Q: The target is thioredoxin-dependent peroxiredoxin from Ignavibacteriota bacterium, with the sequence: MVGEVAENFSLNDQDGKTFNLYENLDGSVLLIFYPKDDSPVCTKQLSNYQKELQLLKNSGIKVVGINTNSEKSHRSFCNKLSLEFPLLADKAKSVSRQFNALNIFGINKRKLVFINQNRTIEFEKTVLPNRYVSASQILRLAKQLI

The starting minibinder is: SRLKRELLKTAIMYVDFLQTADEEERKQYLKGIRDIFKELGIEYSNEEDLVKKTKEAVDKYFGQ

Computed backbone of the complex, before any changes:
């Protein structure tokens, strides 16, 4: 999908607020597809992004988490980790399928999709479910594209 | 094979989920790993061994 135009979508975040992709591309958007709220690997991943959130923002990158868990689950998880970025509920799995982020069992892969302000997918990266890409590596990958 | 890759990725994902699973979810994830081992022909003695062998198989297959 790299080099393709990302299709628009709308999903609700943990507070019931609608996130529309194209309305948020005044800079870059990093879509974080992750398997399940509360798992230790997901906890470590999202805590790392929260810790470095200001550096990501200063680089023009909005971070957005996506999985198929409910808004209520996301609100609980977000409160637990004190996250200051949206967790989007893709209960219908349509957005996760759109970005090839579902495994053969219909569970989200651990996949990053980086979308620039021109709606173009600049990179995508899928890792083993027991690993994650750090914020530091995300920043390095983003620099390589400029 | 492609199926083996996806089965192993799912098994290691379930191992991660187990650590915070409630009693009902735990049964579901353990059954999932056991079913994957049956498909892959991997023998195991108990739950601890099931988890250990999942990690070993993922490390071997993916070069970790």
């Amino acid at each position: 999908m790299v080099g393709e135009v990302a299709e628009n979508f709308s999903l609700n975040d943990q507070d019931g607020k609608t996130f529309n992709l194209y309305e948020n591309l005044d800079g870059s958007v990093l879509l974080i597809f992750y398997p399940k709220d509360d798992s230790p690997v997901c906890t470590k991943q999202l805590s790392n992004y929260q810790k470095e959130l200001q550096l990501l923002k200063n680089s023009g990158i909005k971070v957005v988490g996506i999985n198929t868990n409910s808004e209520k689950s996301h609100r609980s998880f977000c409160n637990k980790l004190s996250l200051e970025f949206p967790l989007l509920a893709d209960k219908a799995k349509s957005v996760s399928r759109q970005f090839n982020a579902l495994n053969i069992f219909g569970i989200n892969k651990r996949k990053l999709v980086f979308i620039n302000q021109n709606r173009t997918i600049e990179f995508e990266k899928t890792v083993l479910p027991n690993r994650y890409v750090s914020a530091s590596q995300i920043l390095r990958l983003a620099k390589q594209l400029i | 094979s492609r199926l083996k890759r996806e089965l192993l990725k799912t098994a290691i994902m379930y191992v991660d989920f187990l650590q915070t699973a409630d009693e009902e979810e735990r049964k579901q994830y353990l059954k999932g790993i056991r079913d994957i081992f049956k498909e892959l022909g991997i023998e195991y003695s108990n739950e601890e061994d099931l988890v250990k062998k999942t990690k070993e198989a993922v490390d071997k297959y993916f070069g970790q």

A: All structures and binding effects discussed here are computed by a model, not measured.

Q: Round one is Y14L, in the binder's first helix, where Tyr14 rests against the target's Ile107. How would you classify its predicted effect on affinity: enhancing, neutral, or detrimental?

A: Detrimental, so the starting sequence remains the working design. Leu14 keeps no lasting contact with the target. It is hydrophobic too, but probably lacks the reach of the aromatic ring.

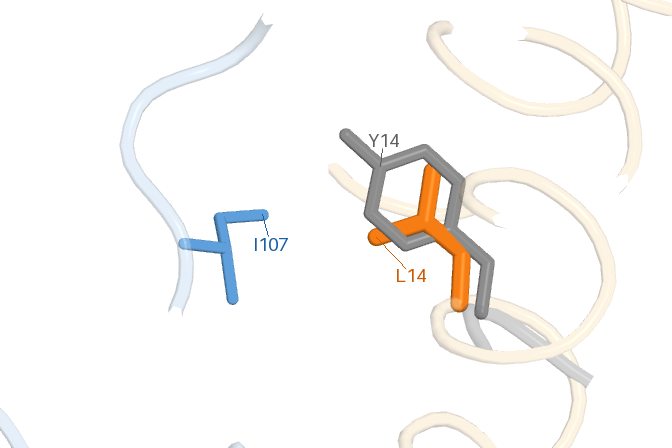
Y14L beside the target's Ile107, with the old side chain in gray, the new one in orange and target residues in blue. In every panel, a dashed line is a polar contact in that particular model; the text counts only contacts that most of the models share.

Q: Phe17, on the same helix, lies against the target's Pro35, Lys36 and Ser39. Is the F17D variant predicted to be a weaker or stronger partner?

A: Much weaker, it appears, and we keep Phe17. The model cannot place the variant on the target with confidence. A short, charged aspartate is probably a poor replacement for a ring that covers this loop.

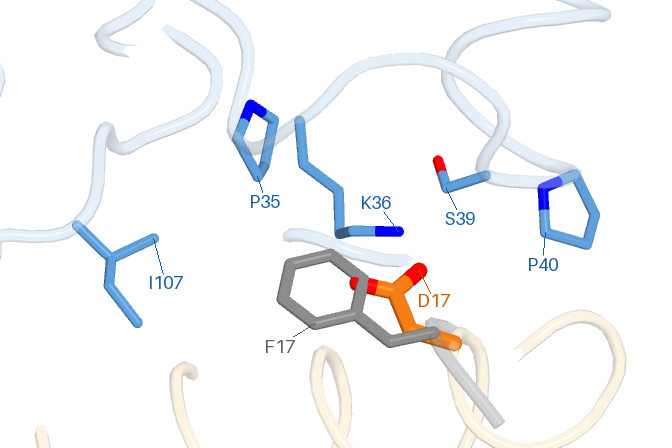
F17D with the target's Pro35, Lys36, Ser39, Pro40 and Ile107.

Q: Gln28, in the binder's second helix, has no consistent contact with the target. Does Q28R cost us anything in predicted binding?

A: Yes, a great deal, so Gln28 stays. No reliable bound arrangement emerges. The substitution adds length and positive charge, but the contacts do not explain the loss.

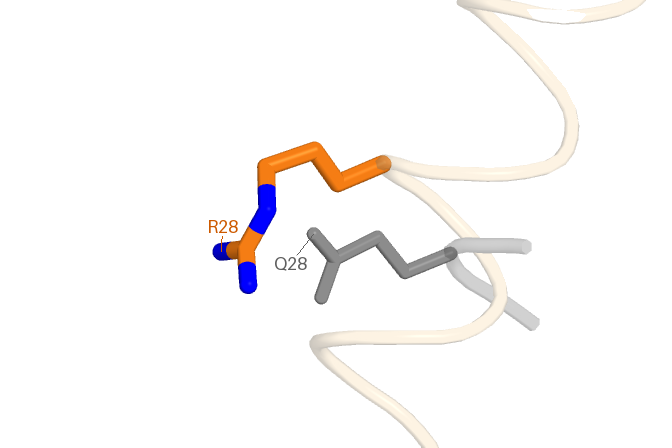
Q28R, with no target residue near enough to be drawn.

Q: Back in the first helix, Glu6 leans on the target's Ile104. Does E6A impair modelled binding?

A: Yes, it is impaired, and the substitution is dropped. Ala6 still touches Ile104, so simply reaching that residue is not enough. Glutamate's longer side chain may cover more of it, or its charge may help.

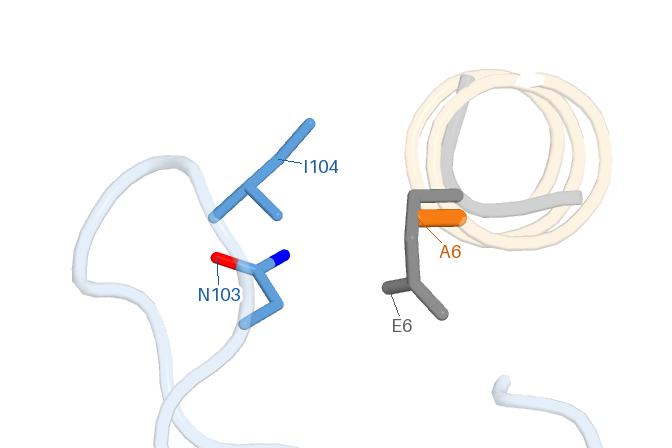
E6A with the target's Asn103 and Ile104.

Q: One helical turn along, Thr10 sits against the target's Phe105. Is the expected effect of T10N on affinity enhancing, neutral, or detrimental?

A: About neutral, and the working design keeps Thr10. Asn10 holds the Phe105 contact and adds a hydrogen bond to the target's Asn103. A fairly small polar residue seems to fit here, and the new bond may only repay the cost of displacing water.

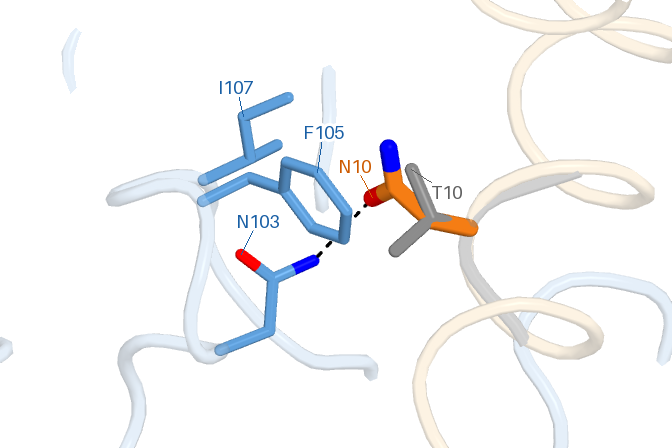
T10N with the target's Asn103, Phe105 and Ile107.

Q: The binder's Lys9 lies along the target's Leu128 and Pro129. Does K9R make a weaker or stronger partner in the model?

A: Far weaker, so lysine stays. The variant has no dependable placement on the target. Since the positive charge is preserved, shape may be the issue: lysine's slim, flexible chain could suit these nonpolar neighbors better than arginine's broad tip.

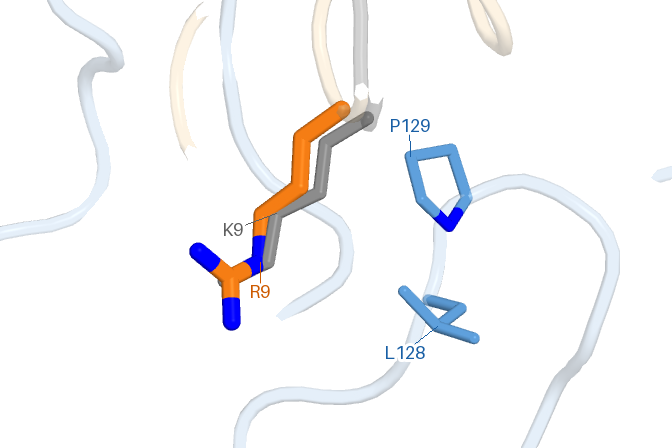
K9R with the target's Leu128 and Pro129.

Q: Glu25, in the binder's second helix, forms a salt bridge with the target's Lys36. Is E25R expected to cost us any binding?

A: Yes, the predicted loss is large, and Glu25 is retained. The model no longer settles on a complex. Reversing the charge removes the salt bridge and likely sets up repulsion with Lys36.

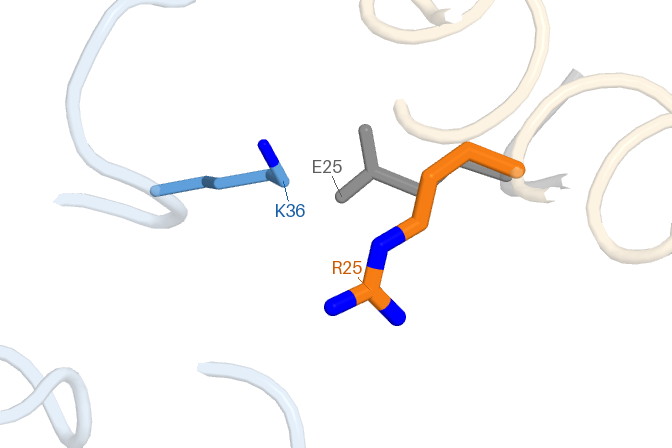
E25R, overlaid on the earlier design's pose, with the target's Lys36.

Q: Leu7, in the first helix, contacts the target's Phe105. Does L7F impair predicted binding?

A: No, it improves it, and this variant becomes the working design. Phe7 touches Ile104 as well as Phe105, and elsewhere the binder's Tyr29 comes to rest on the target's Lys36. The larger ring may cover the hydrophobic loop more fully, though a shift in how the binder sits could also contribute.

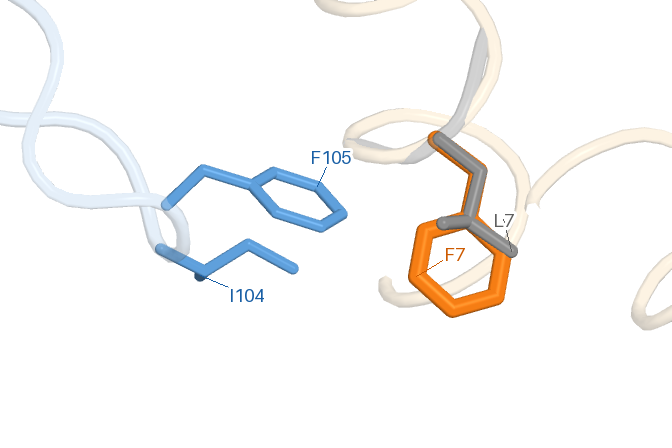
L7F with the target's Ile104 and Phe105.

Q: With Phe7 in place, Lys9 still lies along the target's Leu128 and Pro129. How would you class K9Y for predicted affinity: enhancing, neutral, or detrimental?

A: Strongly detrimental, so it is not carried forward. Tyr9 keeps both neighbors, reaches the target's Lys109 and hydrogen bonds to the backbone of its Arg110 and Val127. The binder's Glu6 also gains a salt bridge to Lys109, while Tyr29 loses touch with Lys36.

These contacts alone do not account for so large a drop. As with arginine, a bulkier group may disturb the fit, and added hydrogen bonds need not mean a better interface.

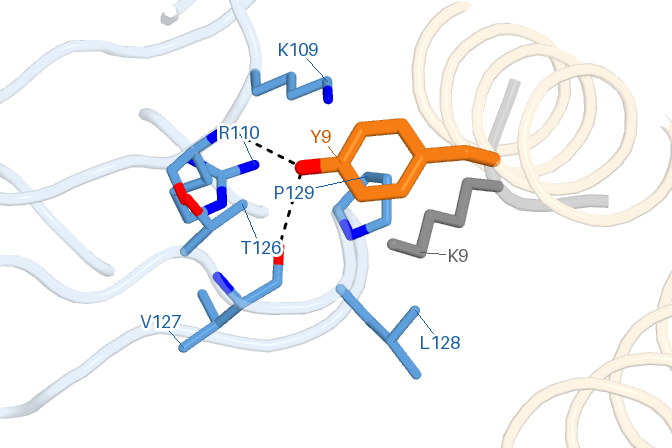
K9Y with the target's Lys109, Arg110, Val127, Leu128 and Pro129.

Q: In the working design, Thr10 now hydrogen bonds to the target's Asn103 while touching Phe105. Is the T10Y variant a weaker or stronger predicted partner?

A: Much weaker, it appears, and threonine stays. The model finds no convincing way to dock it. Given that asparagine is tolerated, the likely problem is too little room for a tyrosine ring.

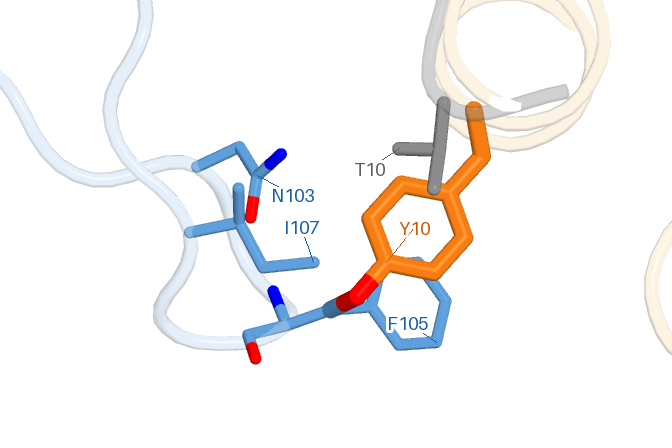
T10Y with the target's Asn103, Phe105 and Ile107.

Q: Next is F17N, replacing the ring that lies on the target's Pro35, Lys36 and Ser39. Does it cost us anything in computed binding?

A: Yes, heavily, so Phe17 remains. The bound position becomes uncertain, just as with aspartate. Asparagine is uncharged, which suggests that the shared problem is losing a large nonpolar surface, rather than charge alone.

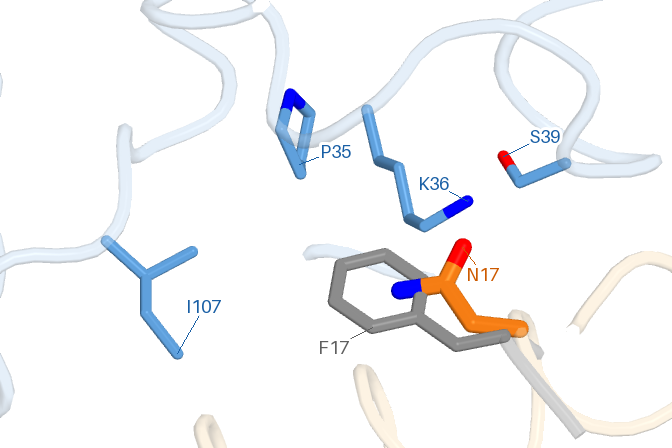
F17N, overlaid on the earlier design's pose, with the target's Pro35, Lys36, Ser39 and Ile107.

Q: Ile12, also in the first helix, nestles against the target's Pro129 and Asn130. Is I12S predicted to impair binding?

A: Yes, and we keep isoleucine. Ser12 loses Pro129 and only grazes Asn130. A small polar side chain probably cannot replace the hydrophobic bulk that meets the proline ring.

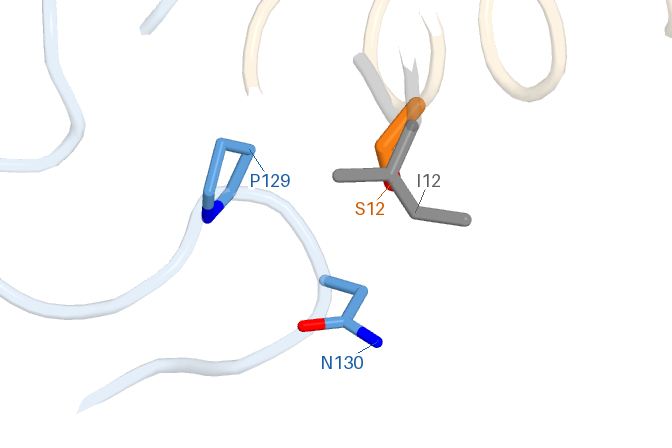
I12S with the target's Pro129 and Asn130.

Q: Lys55, in the binder's third helix, makes no sustained contact with the target. Is the modelled effect of K55H on affinity enhancing, neutral, or detrimental?

A: Enhancing, and His55 joins Phe7 in the working design. Histidine does not engage the target either, so the contacts offer no explanation. An indirect effect through the binder's charge or helix packing is possible.

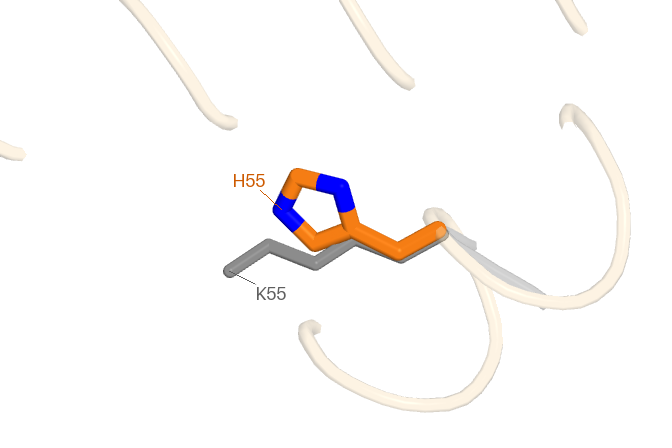
K55H, with no target residue within drawing range.

Q: We return to Glu6, which still leans on the target's Ile104. Is E6G expected to give a weaker or stronger partner?

A: A far weaker one, so Glu6 stays. Gly6 scarcely brushes Ile104. The drop is larger than with alanine in the starting design, plausibly because glycine offers no side chain at all and also tends to loosen helices.

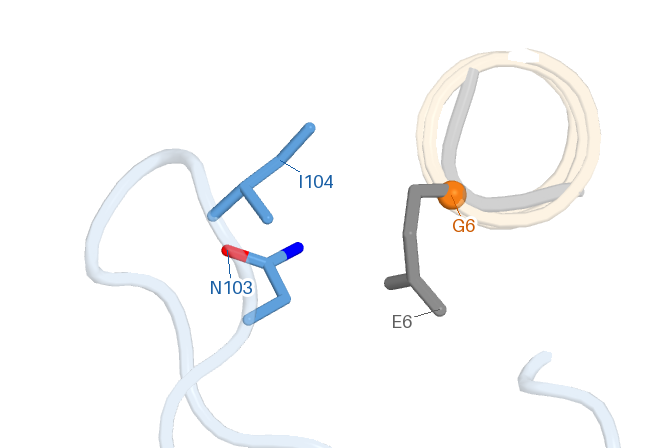
E6G with the target's Asn103 and Ile104.

Q: Leu18 is in the first helix but has no regular contact with the target. Does L18V cost us any predicted binding?

A: No, it gains some, and Val18 is carried forward with Phe7 and His55. Valine makes no lasting target contact either, leaving the gain unexplained. The smaller side chain might change how the binder's helices settle together.

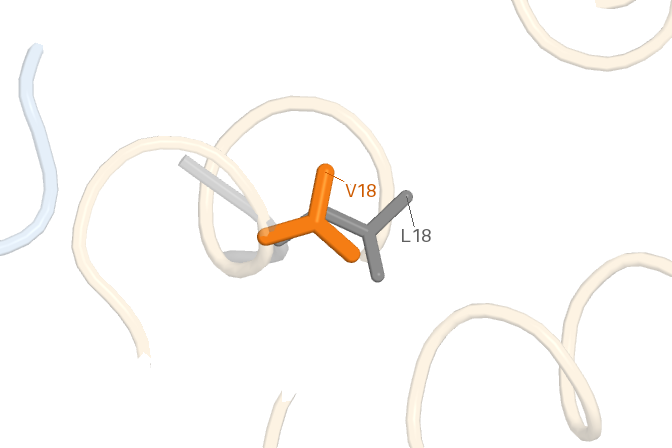
L18V, with no target residue close enough to appear.

Q: T10Y comes up again, now with His55 and Val18 present. Thr10 still bonds to the target's Asn103 and touches Phe105. Does the substitution impair modelled binding here?

A: Yes, severely, and the working design is unchanged. Once more there is no trustworthy bound structure. The same result in both backgrounds supports the idea of a local size limit.

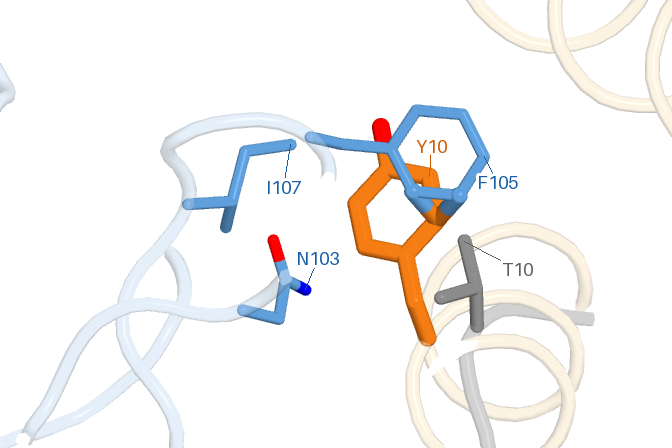
T10Y in this background, with the target's Asn103, Phe105 and Ile107.

Q: F7L restores the original leucine where Phe7 covers the target's Ile104 and Phe105. Would you classify its predicted effect on affinity as enhancing, neutral, or detrimental?

A: Roughly neutral, so Phe7 stays. Leu7 keeps Phe105 and gives up Ile104 at no clear cost. This tempers the earlier gain from L7F: the ring's advantage may depend on the rest of the sequence, and it appears dispensable once His55 and Val18 are present.

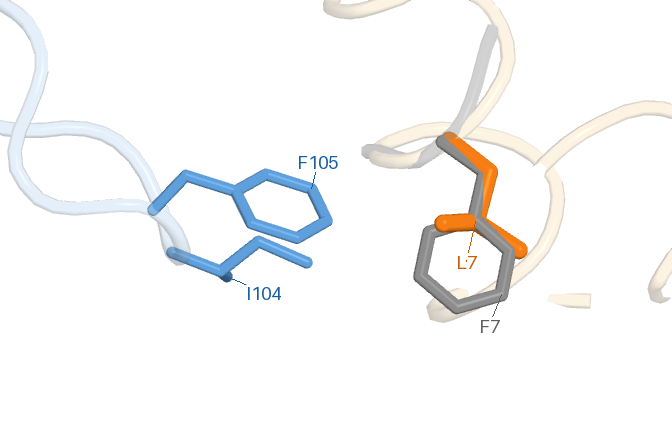
F7L with the target's Ile104 and Phe105.

Q: Which design comes out best overall?

A: The one carrying L7F+L18V+K55H. It is predicted to bind far better than the starting design, with a confidently modelled interface. Its sequence is: SRLKREFLKTAIMYVDFVQTADEEERKQYLKGIRDIFKELGIEYSNEEDLVKKTHEAVDKYFGQ

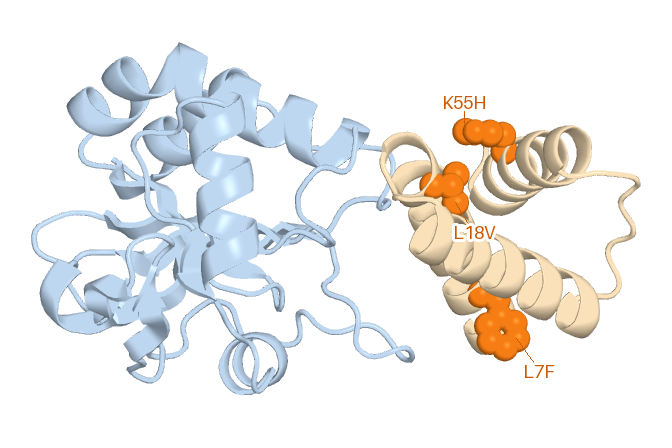
The whole final complex, with the target in pale blue, the binder in pale orange and the side chains that differ from the start as orange spheres.

Q: What does this target want from a binder?

A: The predictions favor a helix that lays nonpolar side chains across the target's loops. On the binder, that means a large ring at 17 against Pro35, Lys36, Ser39 and Ile107, tyrosine at 14 reaching Ile107, a hydrophobe such as isoleucine at 12 against Pro129, and phenylalanine or leucine at 7 on Phe105. They also favor glutamate at 6 beside Ile104, lysine at 9 along Leu128 and Pro129, a compact polar residue at 10 near Asn103, and an acidic residue at 25 facing Lys36.

Other modelled contacts are never varied, so their importance is untested. The binder's Met13 sits among Pro35, Ile107 and Pro129, and its Asp16 hydrogen bonds to Ser39 and the Val41 backbone. Gln19 and Thr20 meet Pro40, with Thr20 also bonding to the Asp38 backbone. Tyr29 touches Lys36, Phe62 touches Leu128, and Gln64 bonds to Arg131. Away from the interface, Val18 and His55 are favored for reasons the contacts do not reveal.

The predictions argue against small polar residues at 12 or 17, leucine at 14, alanine or glycine at 6, arginine or tyrosine at 9, tyrosine at 10, and arginine at 25 or 28.